# Binder workshop: the helical face of an RsbRD N-terminal domain

The target is the N-terminal domain of a bacterial RsbT co-antagonist protein of the RsbRD type. Proteins of this family take part in signalling that controls the bacterial stress response. The binder is a minibinder of 63 residues. Structures and binding effects alike are computed here; nothing has been measured.

Target sequence: MIVTTRLVRLIETHAAPLTERLAGRLRTDPRTAAYRRLDDREIRSRTERVYRNLGLWLDQASDERVEAEYLQLGRERRRGGIPLSHVVAALLLTRRTLWEFVESEAAGDTALDLRQQLDLELLVVRFFDRAIYHTIRGYEAA

Starting binder sequence: MDEELYELLEKDFTPAELKRFVKREFPDLDSEDSELLFRLLRRYMKAAKARREAARRARRRRR

Structure prediction before any mutation:
Amino acid sequence: MIVTTRLVRLIETHAAPLTERLAGRLRTDPRTAAYRRLDDREIRSRTERVYRNLGLWLDQASDERVEAEYLQLGRERRRGGIPLSHVVAALLLTRRTLWEFVESEAAGDTALDLRQQLDLELLVVRFFDRAIYHTIRGYEAA
Amino acid sequence: MDEELYELLEKDFTPAELKRFVKREFPDLDSEDSELLFRLLRRYMKAAKARREAARRARRRRR
């Protein structure tokens, strides 16, 4: 966590433009076509909360918080009639938008800088793996 | 597990070998996400090799 604190802060301070990019993708990508039916304000609020609080979500102590949040997301999307494949695709696009931002905006070409970037991206993979797992659980239980 | 990954990345992978490594270690990434990770890994490996070579040269000069 500490090794990637500067990059985590960079992402958090850019949560608004990251959210704008993702929201546009969710409405245009065929893999998330059902997201056009959702309230735009709700989509943006949930998305921005992820990016703005990324360090919290990546914290090693956050497993219970991740479980609770993504169980609830799964239940909400099932009740809203959103196909599970679209819900998973939306989470994957959330991760991709973050990765693309880091690739384009992270400075530094030293081995240390690139290791910090890779450490962050691996933490992000692990977070989204857990998020997807619990989203599916919530969806199935709804 | 991160440290095992970094030890493996000290090997000299060809680009083809590195792509196979990414597919093996991260089988759930689609092709676009795999490409993002591959580019970062390739940049890291190049920089890490350069750092190791510079340290080797520095040790020789001190001796």

The site on the target is mostly helical. One part is charged and aromatic, with R95, R96, W99, E100 and E103. Another is a greasy strip formed by L114, L118 and L122, with the polar or charged R115, Q117, D119 and E121 around it. A short loop, A107 to T110, leads into A111.

In the starting design, the binder's third helix does most of the work. Its D33 forms salt bridges with R95 and R96, R39 with E103, and R43 with D109, while L36, L40, L41 and Y44 supply packing. From helix 1, Y6 hydrogen-bonds to D119 and to the backbone of R115. In the loops, D30 pairs with R31 and R96, D2 pairs with R126, and F26 and L29 rest on L122 and W99.

Each step below changes the parent, meaning the best design so far.

## Step 1: F26H, E32K and A58K

Q: What happens when loop residue F26 becomes histidine, and helix 3 residues E32 and A58 both become lysine?

A: The new design is less likely to bind, by the model, so the parent stays. Binder E32 had a salt bridge with the target's R96; K32 instead sits near that arginine with the same charge, though it reaches E100 with a new salt bridge. H26 keeps only slight contact with L122, where F26 packed. Residue 58 has no steady contact either way. Swapping a greasy ring for a more polar one against a leucine may be part of the cost, but the three substitutions cannot be separated.

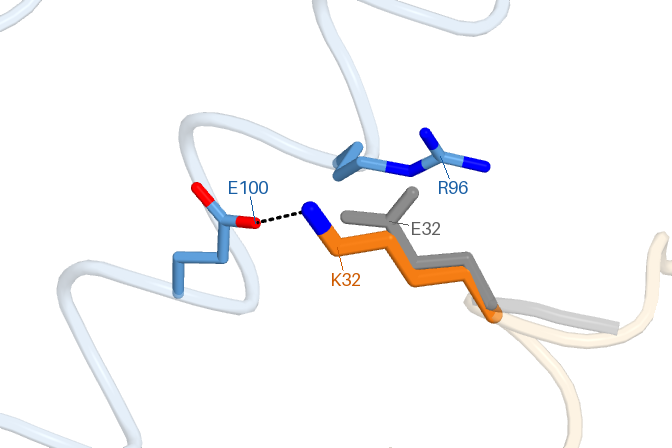
Close-up of E32K with the target's R96 and E100; the old side chain is gray, the new one orange and the target's residues blue. Dashes in these pictures mark polar contacts in a single prediction; the discussion ignores those that don't recur across predictions.

## Step 2: L9I and E32G

Q: How does the parent respond when L9 on helix 1 becomes isoleucine and E32 on helix 3 becomes glycine?

A: This pair is predicted to destabilize the complex strongly, and the parent is kept. G32 has only slight contact with the target's R96, where E32 both packed and formed a salt bridge. I9 loses the light touch that L9 had on L118. Nearby, binder D30 lets go of R31 and L36 no longer packs on E100. Glycine has no side chain to answer an arginine, which probably contributes.

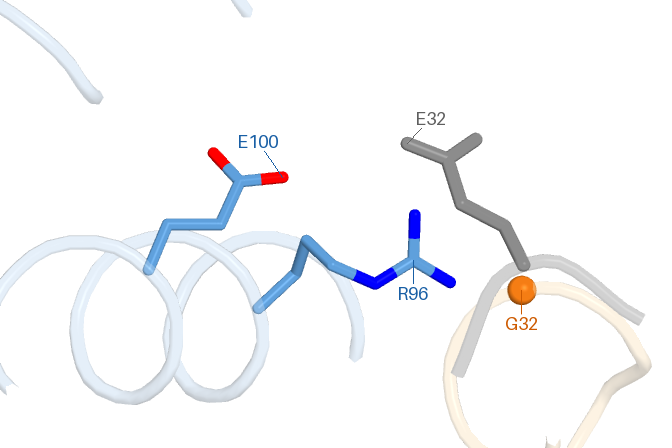
Close-up of E32G with the target's R96 and E100.

## Step 3: L40W, A48V and R51I

Q: Three helix 3 residues change together: L40 to tryptophan, A48 to valine and R51 to isoleucine. What follows?

A: The modelled interface deteriorates badly, and the parent is unchanged. The model finds no placement worth trusting, so the new contacts cannot be read. In the parent, L40 packs on the target's Q117, L118 and E121, while A48 and R51 only graze A111. Tryptophan is much larger than leucine and may not fit a spot already in close contact, though the other two substitutions could matter as well.

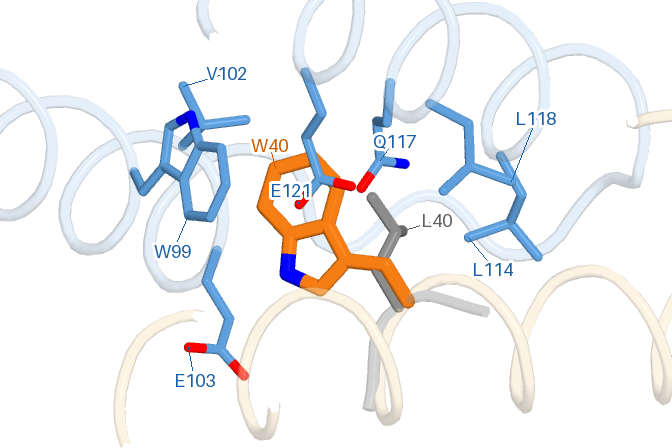
Close-up of L40W with the target's W99, V102, E103, L114, Q117, L118 and E121.

## Step 4: L9F and E32L

Q: What if L9 becomes phenylalanine and E32 becomes leucine?

A: Affinity is expected to fall sharply, so the parent remains. Again the model offers no reliable arrangement of the complex. What can be said is what the parent had: E32 paired with the target's R96, and L9 lightly touched L118. Leucine carries no charge to pair with R96, a likely but unproven part of the loss.

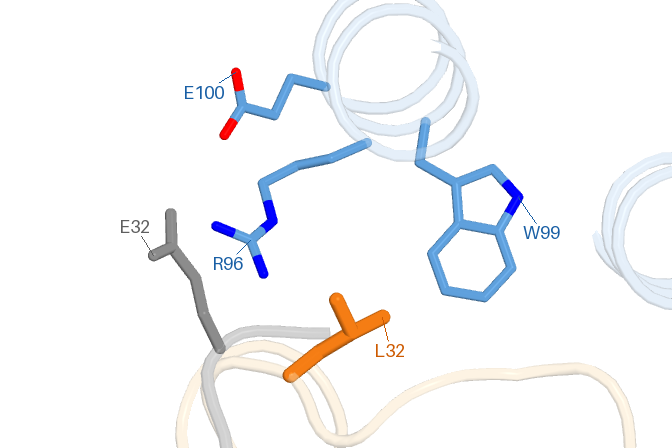
Close-up of E32L, with the variant laid onto the earlier design's pose, and the target's R96, W99 and E100.

## Step 5: L5F and L40F

Q: Can phenylalanine replace leucine at position 5 on helix 1 and position 40 on helix 3?

A: By the model, the modified binder is far less likely to bind, and the parent stands. Yet the contacts look fuller. F5 now packs on the target's L122, which L5 only brushed, and F40 keeps Q117, L118 and E121 while adding L114. The one listed loss is L36's packing on E100. These contacts do not explain so large a drop.

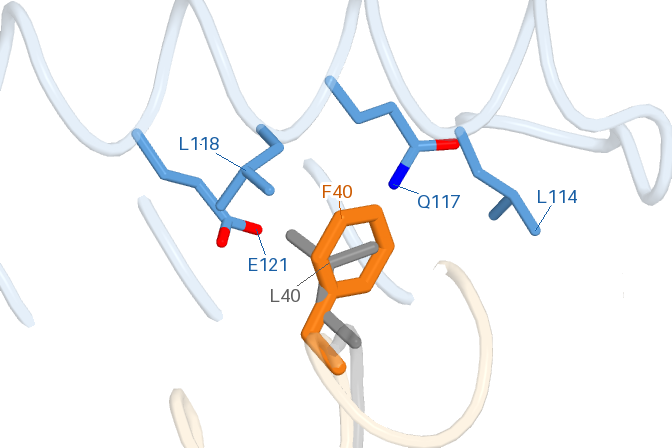
Close-up of L40F with the target's L114, Q117, L118 and E121.

## Step 6: L37F, Y44W and A48G

Q: On helix 3, L37 becomes phenylalanine, Y44 tryptophan and A48 glycine. Does the interface hold?

A: The modelled interaction gets much weaker, and none of the three is carried forward. F37 packs on the target's L118 and E121, where L37 had slight contact, and W44 still packs on L114 and R115. But the hydrogen bond from Y6 to the backbone of R115 disappears, A47 no longer packs on A111, and G48 touches nothing steadily. The lost polar contact may outweigh the added aromatic surface.

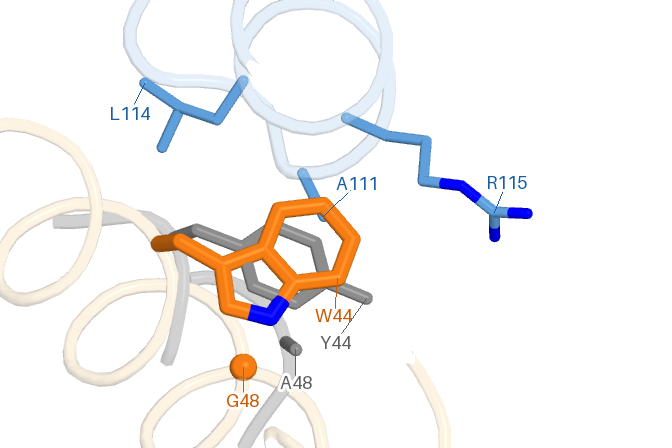
Close-up of Y44W and A48G with the target's A111, L114 and R115.

## Step 7: D2N and L37R

Q: What does the model make of asparagine at loop position 2 together with arginine at position 37 on helix 3?

A: The complex is predicted to be greatly destabilized, and the parent stays. N2 trades the salt bridge with the target's R126 for a hydrogen bond to D119, and R37 gains a salt bridge with E121. The binder also shifts on the target: L29 leaves W99 and L40 leaves E121. The new polar contacts perhaps fail to repay the lost packing.

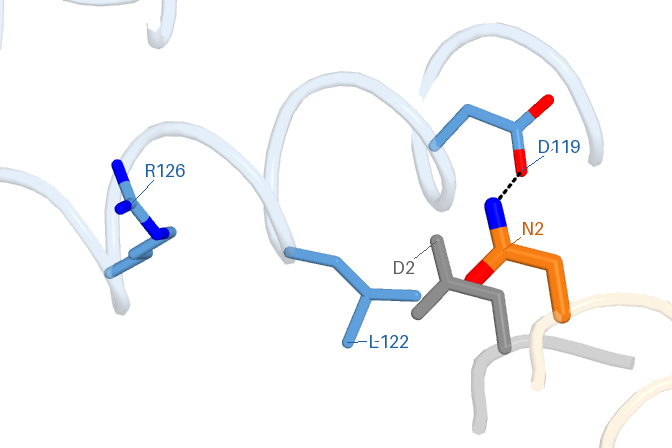
Close-up of D2N with the target's D119, L122 and R126.

## Step 8: D2N, E32K and R51E

Q: Here D2 in the loop becomes asparagine, while E32 and R51 on helix 3 become lysine and glutamate. How does this set fare?

A: It is predicted to stabilize the complex, and all three substitutions enter the parent. N2 hydrogen-bonds to the target's D119 in place of the salt bridge with R126. K32 still packs on R96 but gives up its salt bridge. E51 packs on A111 and its side chain hydrogen-bonds to that residue's backbone, where R51 made only slight contact; Y44 also gains packing on A111. The new polar contact at 51 is a plausible source of the gain, though the set was not taken apart.

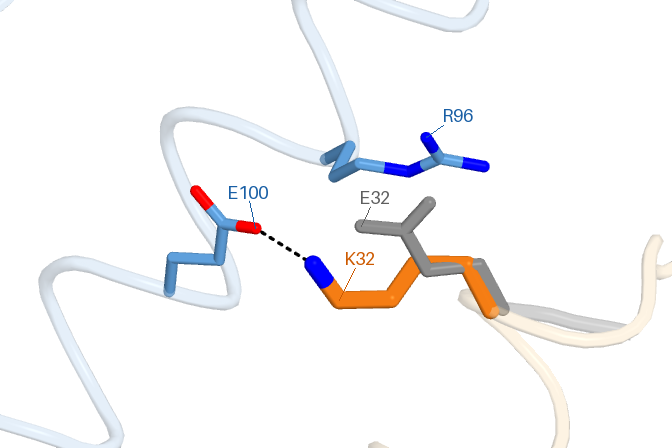
Close-up of E32K with the target's R96 and E100.

## Step 9: E3D, Y44M and E51Q

Q: What follows when E3 on helix 1 becomes aspartate, and Y44 and E51 on helix 3 become methionine and glutamine?

A: Predicted affinity drops heavily, so the parent is kept. D3 loses the salt bridge that E3 made with the target's R115. M44 gives up A111 but adds L118, and Q51 merely grazes A111, without the hydrogen bond. Aspartate is shorter than glutamate and may simply not reach R115; the share of each substitution is unknown.

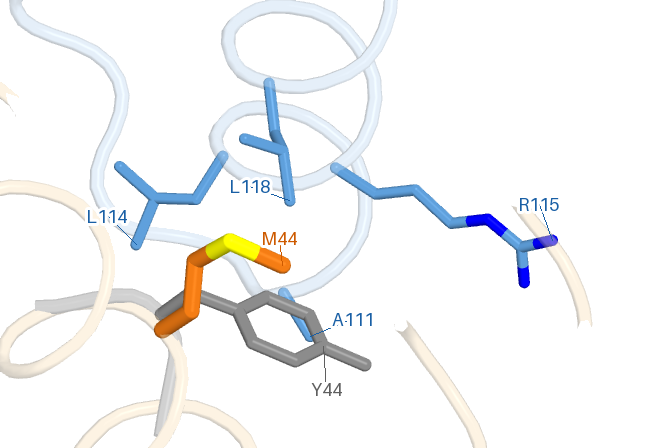
Close-up of Y44M with the target's A111, L114, R115 and L118.

## Step 10: Y44P and E51D

Q: Helix 3 takes proline at 44 and aspartate at 51. What is the effect?

A: The modelled interface deteriorates, and the parent holds its place. The binder settles differently: P44 packs on the target's D113, L114 and Q117, while D51 has no steady contact. Y6 loses its hydrogen bond to the backbone of R115, and D30 loses R31. Some packing is gained, including L9 on L118. Proline tends to disturb a helix, which may underlie the shift.

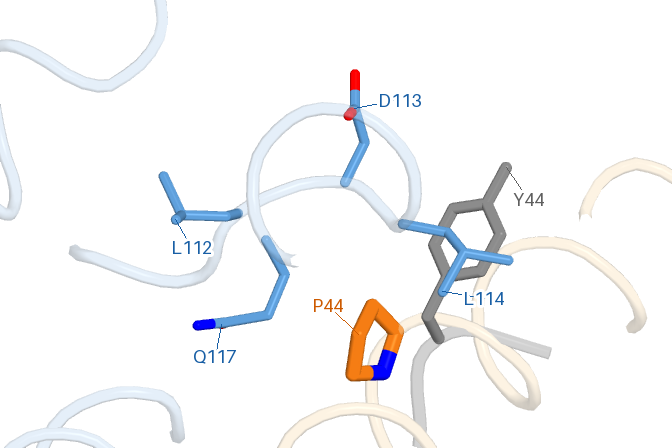
Close-up of Y44P, with the old binder laid onto the new pose, and the target's L112, D113, L114 and Q117.

## Step 11: D33T, R39D and L40I

Q: Three contact residues on helix 3 change at once: D33 to threonine, R39 to aspartate and L40 to isoleucine. Is the site still held?

A: Much less well: the model rates binding far less likely, and the parent stays. T33 loses the salt bridges with the target's R95 and R96, and D39 loses the one with E103. I40 still packs on Q117 and L118 but not on E121. D30 moves its pairing to R95, a partial substitute. An acid at 39 facing an acidic partner is a probable cost, alongside the others.

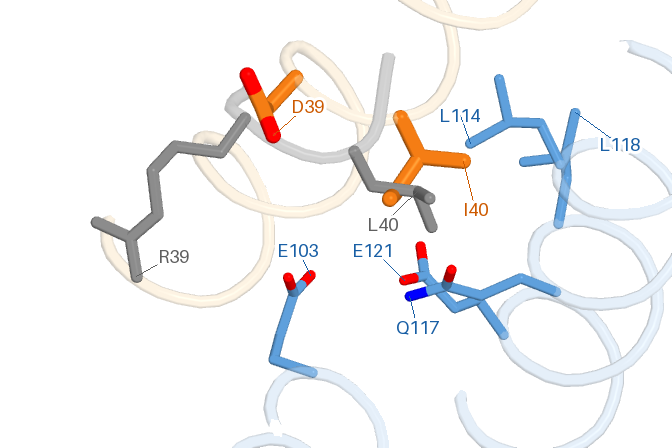
Close-up of L40I and R39D with the target's E103, L114, Q117, L118 and E121.

## Step 12: Y6W, L9W and D33W

Q: Can tryptophan stand in for Y6 and L9 on helix 1 and for D33 on helix 3?

A: The model expects a severe loss of affinity, and the parent is retained. No dependable pose emerges, so only the parent's contacts can be discussed. There, Y6 hydrogen-bonds to the target's D119 and the backbone of R115, and D33 pairs with R95 and R96. Tryptophan has no negative charge for those arginines, one likely reason among several.

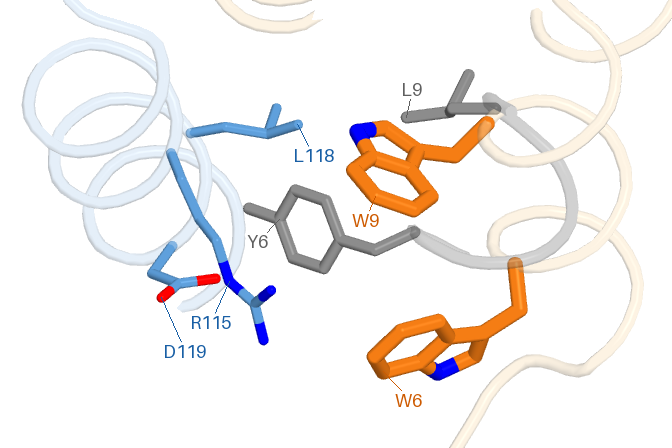
Close-up of Y6W and L9W, with the variant laid onto the earlier design's pose, and the target's R115, L118 and D119.

## Step 13: Y6W, D33V and L40Q

Q: How does the parent take tryptophan at 6, valine at 33 and glutamine at 40?

A: The modelled interaction becomes far weaker, and the parent does not change. Once more the complex has no trustworthy placement. The parent's L40 packs on the target's Q117, L118 and E121, and its D33 answers R95 and R96. Uncharged valine cannot form those salt bridges, which probably hurts, but the substitutions remain entangled.

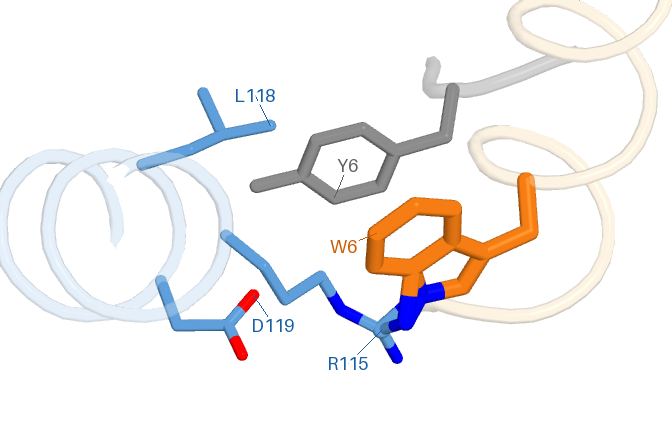
Close-up of Y6W with the target's R115, L118 and D119.

## Step 14: L37M and L41I

Q: Two greasy residues on helix 3 are exchanged for others, L37 for methionine and L41 for isoleucine. What does the model say?

A: The modelled interface improves, and both substitutions join the parent. M37 packs on the target's W99, whereas L37 only touched L118. I41 keeps its predecessor's packing on L118, and D33 now packs on W99 too. Methionine's long, nonpolar side chain may suit the tryptophan, though I41 could share the benefit.

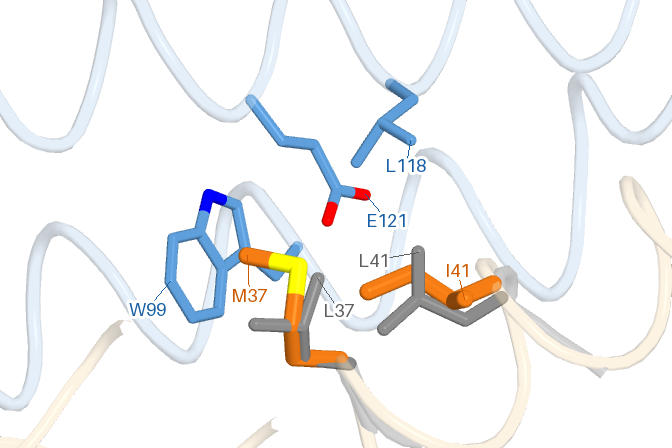
Close-up of L37M and L41I with the target's W99, L118 and E121.

## Step 15: N2D and E51K

Q: What if position 2 returns to aspartate and E51 becomes lysine?

A: This is predicted to destabilize the complex markedly, so N2 and E51 stay. D2 has no steady contact, where N2 hydrogen-bonded to the target's D119 and packed on L122. K51 only grazes T110 and A111, without the backbone hydrogen bond. Y6 and Y44 lose some packing as well. Aspartate beside D119 would set like charges together, a possible part of the loss.

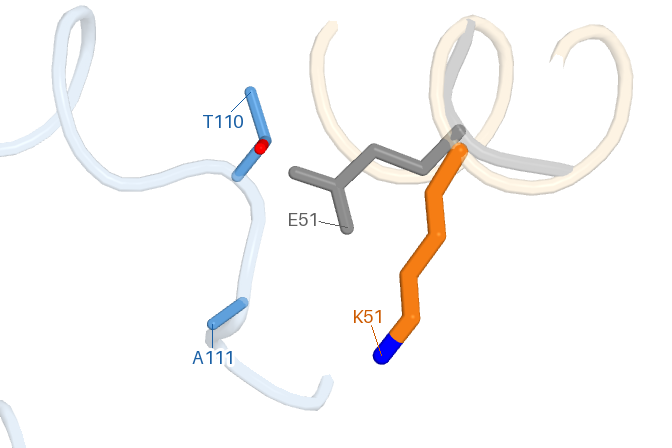
Close-up of E51K, with the old binder laid onto the new pose, and the target's T110 and A111.

## Step 16: L29F, R57G and A58K

Q: Does phenylalanine at loop position 29, with glycine at 57 and lysine at 58 on helix 3, alter the outcome?

A: Predicted affinity is essentially unchanged, and the parent is kept. F29 packs on the target's R95 and V125 as well as W99, the only one of these that L29 reached. Positions 57 and 58 have no steady contact before or after. The wider aromatic contact seems to bring no net gain.

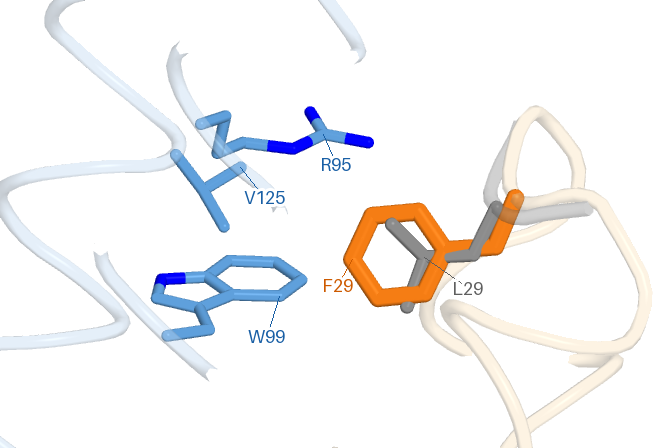
Close-up of L29F with the target's R95, W99 and V125.

## The final design

The best design is the parent from step 14. It carries D2N, E32K, L37M, L41I and R51E, and is predicted to bind better than the start.

Final binder sequence: MNEELYELLEKDFTPAELKRFVKREFPDLDSKDSELMFRLIRRYMKAAKAEREAARRARRRRR

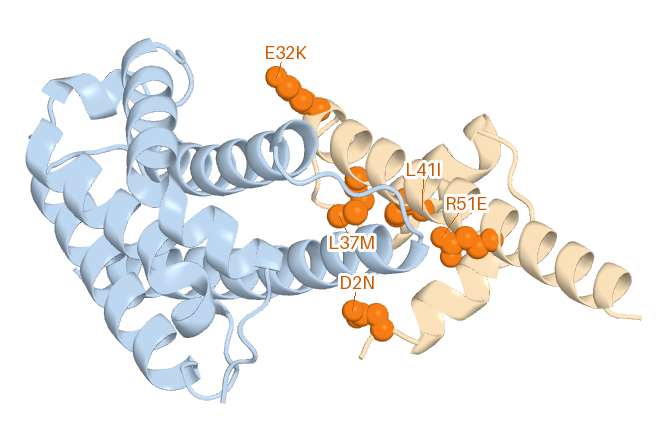
The whole final complex, with the target pale blue, the binder pale orange and the side chains that differ from the start shown as orange spheres.

## What this target wants from a binder

The predictions favor matching charge to charge. Acids at binder positions 30 and 33 suit the target's R95, R96 and R31, and every neutral replacement tried at 33 came in a losing set. A base at 39 suits E103. Position 32 is more forgiving: lysine appears in both a losing and a winning set, while glycine and leucine appear only in losing ones.

Greasy side chains belong over W99 and the leucine strip. Leucine at 40 outlasts tryptophan, phenylalanine, isoleucine and glutamine, although each came with other changes. Methionine at 37 and isoleucine at 41 are favored as a pair, and position 29 seems to accept leucine or phenylalanine.

Tyrosine at 6 offers both packing and hydrogen bonds, and both sets with tryptophan there fail. Tyrosine at 44 is likewise the safer choice over tryptophan, methionine or proline. Glutamate at 51 reaches the backbone of A111; glutamine, aspartate and lysine all lose that bond in weaker sets. Asparagine at 2 can reach D119, but it also appears in a losing set, so it is no guarantee.

What the predictions advise against is removing the acid at 33, reversing the charge at 39, or assuming that a bigger ring means a better fit. Most substitutions were tried in company, so these are leanings, not proofs.